Client: The target is an archaeal DUF2240 family protein, possibly a single domain of it. Where does my minibinder sit?

Target: MTSELEVALAQVFAKKGKGELAEKEFVFAASFDLRWFTPKEAQRLLDIGIESELLVLDGDKVKPTFDHRSVKAPSGYKPSPELLRSPTRPKGMFLKLVDKISAEKEVPAKKVISEVNTIQDRMGVETEVAVLIVARSYGIDVGKYLDEIEEGIATRYKKK

Starting binder: QSLLGQVARAAARRAAEFIPEPTRRRLERVAEEFARRGNSFIEAISDDRRRVLEADPDVSPRGTNLFLNLFGAHAAAAGFSN

Modelled complex:
């Protein structure tokens, strides 16, 4: 019924006592005020919220699309780091690279995905960037994927 | 100067191509500061977002995130890893 993502987002707005926040306010609330995340992880939470359509970006203001005031959090709530690994991402290039790494280095795809998640958690980058970093760590040349990755990222930043 | 610093400057120029704001010089300054603060690929990407956001009010969280993603992608393509 209520997802952990909804709980976390509602708590950010509850911390500030506002129904809308500037992007900087959201990042500072989830990182410095609540001490949940680093600033880059807080940006990730914001992006996930927008992608999930639980947040809407109107100019530089972020607003919930759901009744966040009615959402209750458990006592002492702190979100799981796995919240930042939501599987809402386009998968074409990601899966292609996971399969390439798995085949070339003879490692299970599940292990590769786990390493991608770890990098994404640590660096606060998009999934397709994290998979490039993992591929590079295995010694795989990723230069030919750069233009496609850039275009996918740029497309998301042109939306609004 | 450094190779990682050159990657950071290139990423900042590419980020400016995708955001309508005319902030190329500002993004390049932010990229140079990231490169100066870090000696490693991971350290350069893990720079304190608060410090960046406070240093330049015209650099948005979305612009910073775009830069960091492009920096990570370009650095990986250039052969950096941790």

Consultant: On a mostly helical surface, where hydrophobic target residues such as M123, I133 and L146 lie alongside charged ones such as R136 and E150. All structures and binding changes here are computed, with none measured in the lab. Each trial mutates the parent sequence, meaning the best binder so far.

Client: Is A76E worth synthesizing for tighter binding?

Consultant: No, it is predicted to bind worse. A76, on binder helix 4, rests against target L132 and I133, and with glutamate the complex has no reliable placement. Burying a charge there is probably costly.

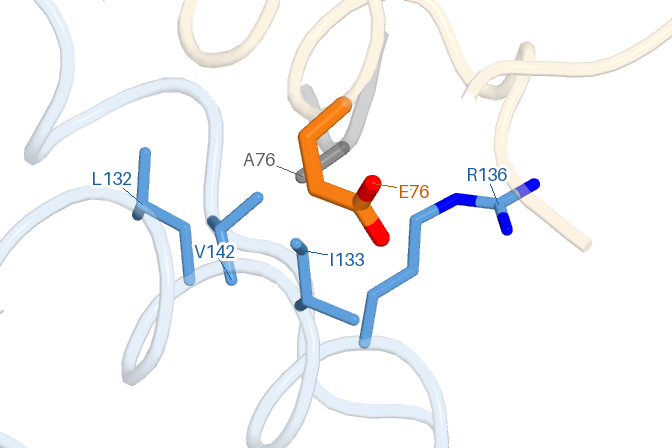
A76E near target L132, I133, R136 and V142, with the old side chain gray, the new one orange and target residues blue. Throughout, dashed lines are the polar contacts of just the one model drawn; some don't hold up in repeat predictions, and the text doesn't count them.

Client: Tighter or looser after A77G with S81N?

Consultant: Looser, by prediction. A77 in helix 4 touches target L146, and loop residue S81 meets target R136 and S137. The mutant cannot be placed with confidence. Glycine removes a methyl group and may loosen the helix, but either mutation could be responsible.

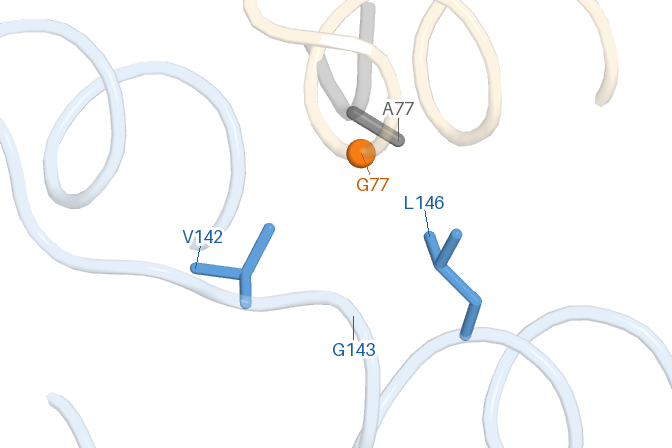
A77G with target V142, G143 and L146.

Client: What is the expected outcome of H74R?

Consultant: Improved binding is predicted. The helix 4 histidine contacts target L146 and hydrogen-bonds to E150. Arginine lies against both and forms a salt bridge with E150, so its reach and charge seem to suit this spot. Binder A73 also gains target V129. H74R enters the parent sequence.

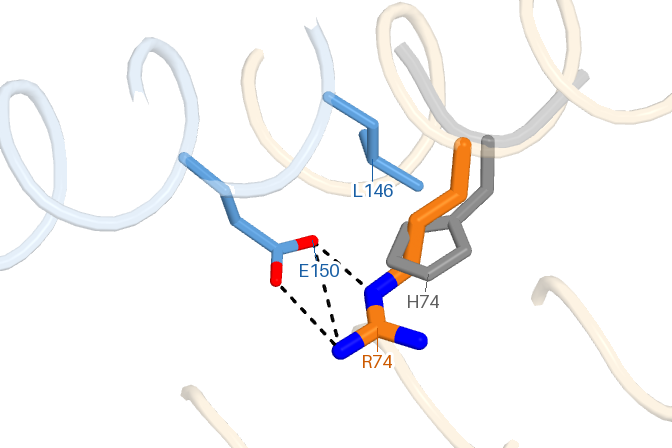
H74R with target L146 and E150.

Client: Are E17D and F41N together bad news?

Consultant: No, predicted binding rises, and both carry forward. Helix 1 position 17 goes from no lasting contact to grazing target K158. Loop position 41 gives up target I133, which binder I42 and N82 pick up as I42 leaves M123. Binder R62 gains a hydrogen bond to the target R156 backbone. This rearrangement may help, though neither mutation can be credited alone.

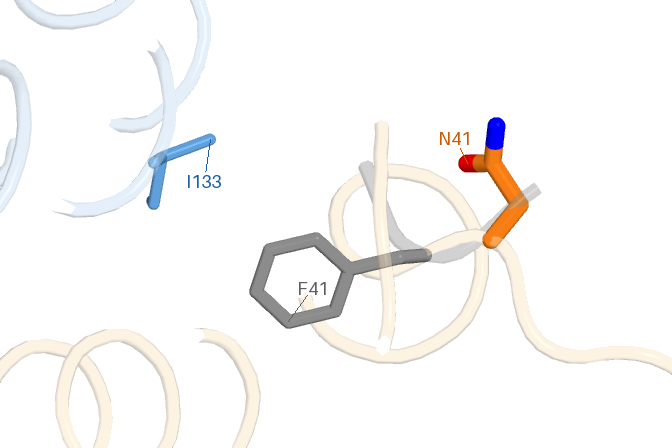
F41N with target I133.

Client: Is R50K worth making?

Consultant: No, it is predicted to bind more weakly. R50 in helix 3 hydrogen-bonds to the target M123 backbone, while lysine makes no stable contact. The charge is unchanged, so arginine's length and forked hydrogen-bonding tip likely matter.

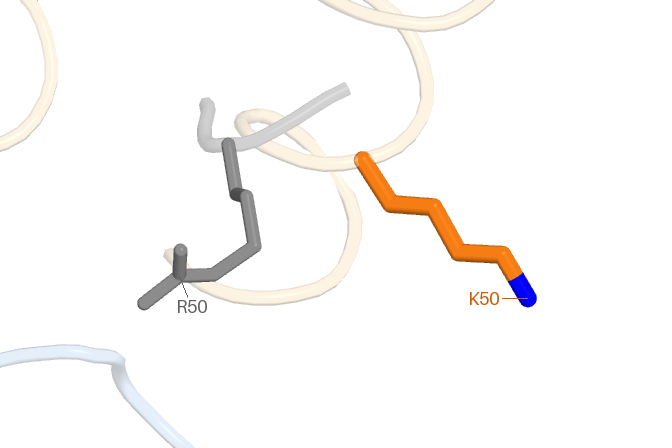
R50K, with the old binder overlaid on the new pose and no target residue close enough to draw.

Client: Tighter or looser after A73L?

Consultant: Much looser, in the model. The helix 4 alanine touches target V129, whereas leucine reaches L132, L146, I149 and E150. However, binder R74 no longer lies against L146 and E150, and R62 loses its bond to target R156. The added bulk appears to disrupt a close fit.

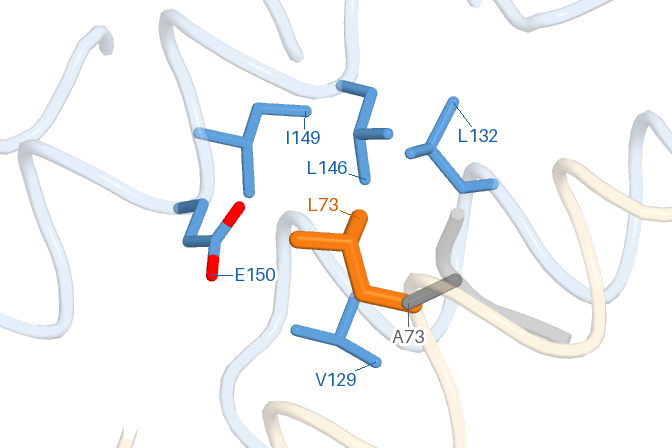
A73L with target V129, L132, L146, I149 and E150.

Client: What should I expect from N65V with R74V?

Consultant: Diminished binding is expected. In helix 4, V65 keeps asparagine's contact with target Y157, but V74 only brushes L146 and E150 and cannot form the salt bridge. That loss is the likelier cause, although the mutations are not separated.

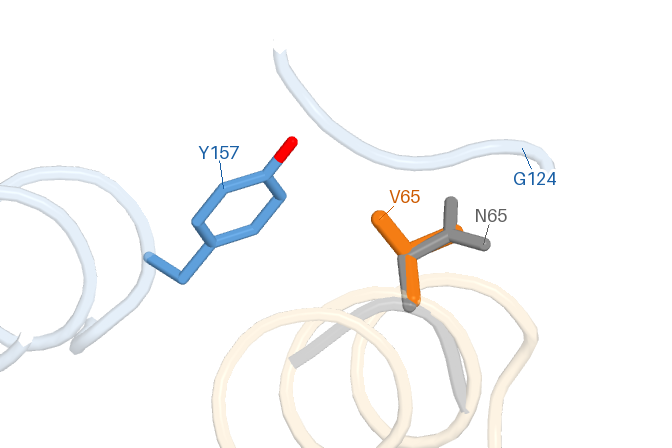
N65V with target G124 and Y157.

Client: Is I42L bad news?

Consultant: No, computed binding rises, and leucine stays. Both side chains meet target I133 from helix 3. Binder S81 regains target R136 while N82 loses I133. Leucine generally suits helices better, but the contacts offer no clear explanation.

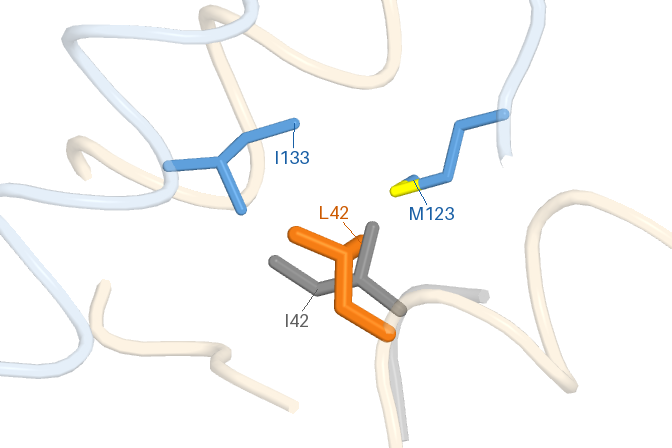
I42L with target M123 and I133, the old binder overlaid on the new pose.

Client: Does L70E with A76L merit synthesis?

Consultant: No, it is predicted to bind far worse. On helix 4, L70 rests on target E150, so glutamate brings like charges together. L76 keeps target L132 and I133 and extends to R136 and L146. Binder R14 loses its salt bridges to target E150 and E151. Repulsion, crowding or both could be at work.

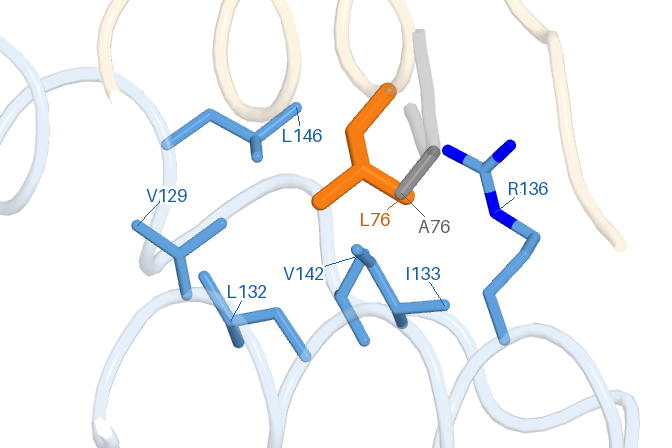
A76L with target V129, L132, I133, R136, V142 and L146.

Client: Tighter or looser after N65Y?

Consultant: Looser, the prediction says. Tyrosine trades asparagine's contact with target Y157 for packing and a hydrogen bond at E126. Binder R62 also loses its bond to target R156. The ring may be too large to settle beside Y157.

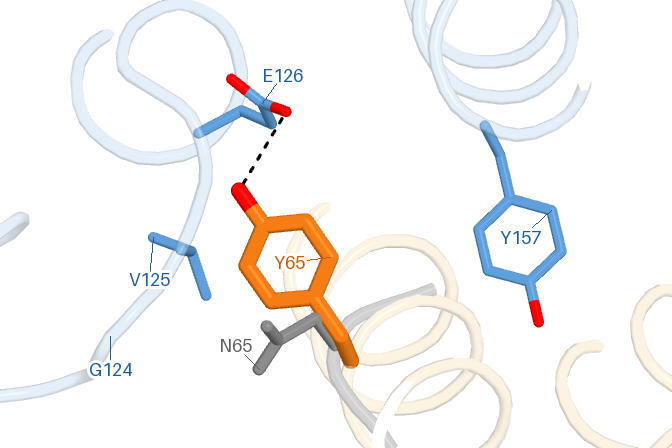
N65Y with target G124, V125, E126 and Y157.

Client: What is the expected outcome of S60R?

Consultant: Predicted binding is about the same. Neither residue engages the target consistently from this loop, and the parent sequence keeps serine.

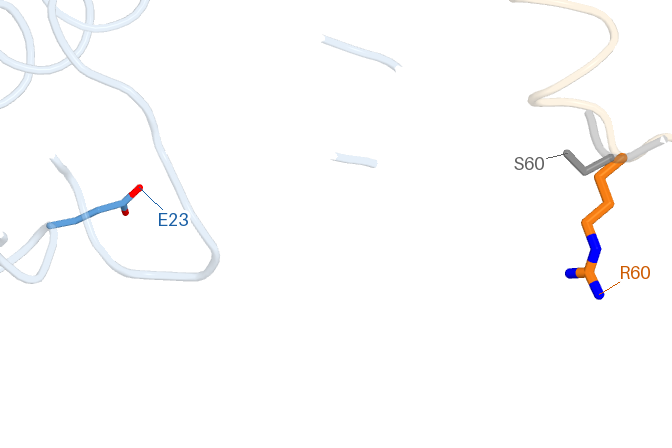
S60R with target E23.

Client: Are P61E, N65H, L66A and A76E together bad news?

Consultant: Yes, predicted binding suffers badly, and no dependable pose emerges. All four lie in helix 4. In the parent sequence, P61 has no regular partner, N65 and L66 touch target Y157, and A76 meets target L132, I133 and R136. A76E is unfavorable alone in the earlier trial, so it plausibly contributes.

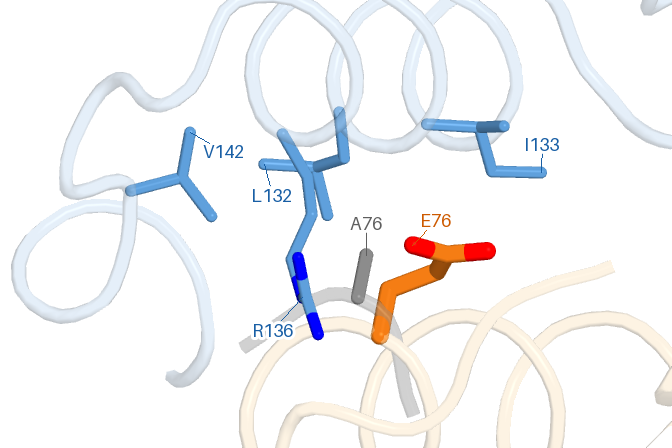
A76E with target L132, I133, R136 and V142.

Client: Is S60H with R62K worth synthesizing?

Consultant: No, it is expected to bind far worse. Loop position 60 still makes no lasting contact. In helix 4, K62 remains against target Y157 but lacks arginine's hydrogen bond to the R156 backbone. Since S60R is neutral, R62K is the stronger suspect, though it is not isolated.

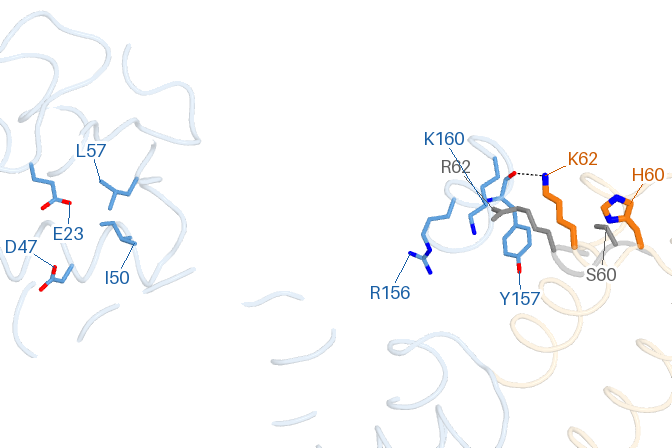
R62K and S60H with target E23, D47, I50, L57, R156, Y157 and K160.

Client: Tighter or looser after A12G, F34H, R49M and L66Y?

Consultant: Tighter, as modelled, and all four carry forward. Positions 12, 34 and 49, in helices 1, 2 and 3, make no stable target contact before or after. In helix 4, L66 touches only target Y157, while tyrosine spreads across I153, A154, Y157 and K158. That broader packing may explain the gain, but the other mutations could contribute.

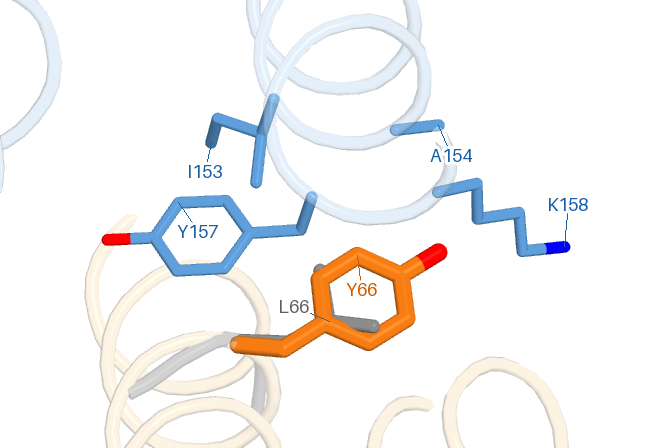
L66Y with target I153, A154, Y157 and K158.

Client: What is expected from L68I with N69S?

Consultant: Little change is predicted, so the parent sequence stands. In helix 4, L68 grazes target V125, and isoleucine also grazes M123. S69 keeps the hydrogen bond to the target E126 backbone but drops asparagine's packing on V125, E126, V129 and I153, and its bond to Y157. New contacts, from binder F18 to target Y157 and binder R50 to target G124, may compensate.

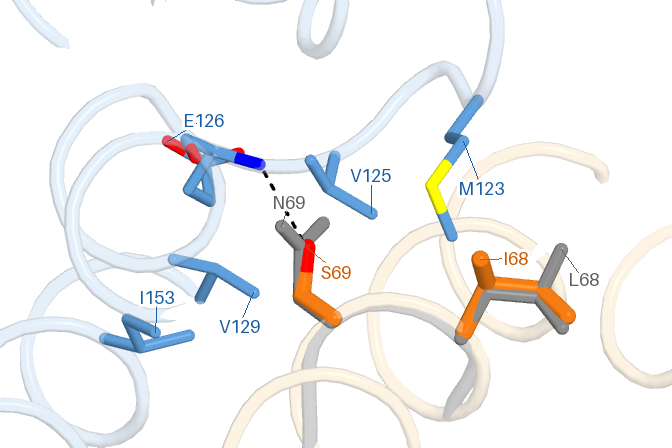
N69S and L68I with target M123, V125, E126, V129 and I153, the old binder overlaid on the new pose.

Client: Is R14Q with E43S bad news?

Consultant: No, the prediction is neutral, and neither is kept. Helix 1 position 14 loses its salt bridges to target E150 and E151 and just skims K158. Helix 3 position 43 keeps target R122 but loses M123. A new salt bridge from binder D47 to target R122 may offset this.

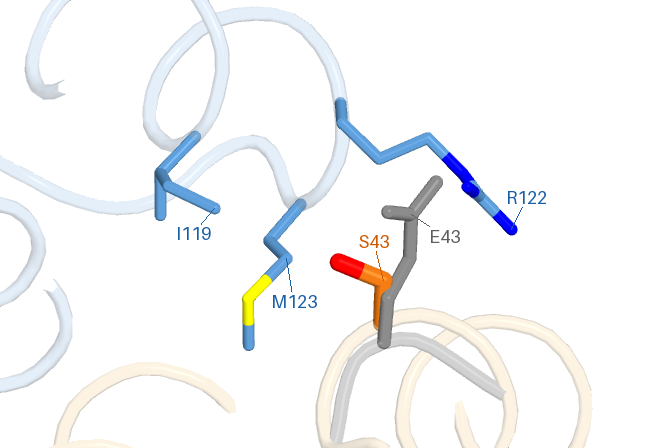
E43S with target I119, R122 and M123.

Client: Which design is best overall?

Consultant: The one carrying A12G, E17D, F34H, F41N, I42L, R49M, L66Y and H74R. It is predicted to bind far better than the start, with a confidently modelled interface.

Final binder: QSLLGQVARAAGRRAADFIPEPTRRRLERVAEEHARRGNSNLEAISDDMRRVLEADPDVSPRGTNYFLNLFGARAAAAGFSN

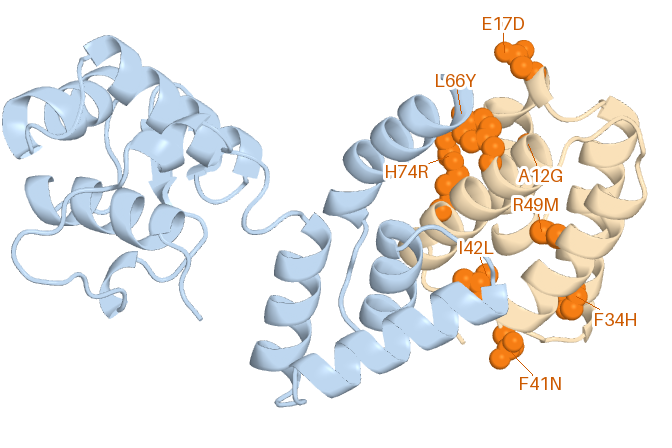
The whole final complex, with the target pale blue, the binder pale orange and side chains that differ from the start as orange spheres.

Client: What does this target want from a binder?

Consultant: The predictions favor an interface carried by helix 4. Small residues fit at binder positions 73, 76 and 77, facing target V129, L132, I133 and L146. Near target E150, they favor arginine at 74 and leucine at 70. Around target Y157, they favor arginine at 62, asparagine at 65 and probably tyrosine at 66. Helix 3 adds leucine at 42 against target M123 and I133, and arginine at 50 for the M123 backbone. Binder positions 14, 43, 60, 68 and 69 look more tolerant.

The predictions disfavor bulk at 73, tyrosine at 65, glutamate at 76 and lysine at 50. Glutamate at 70 and lysine at 62 also look risky, though both appear only in combinations.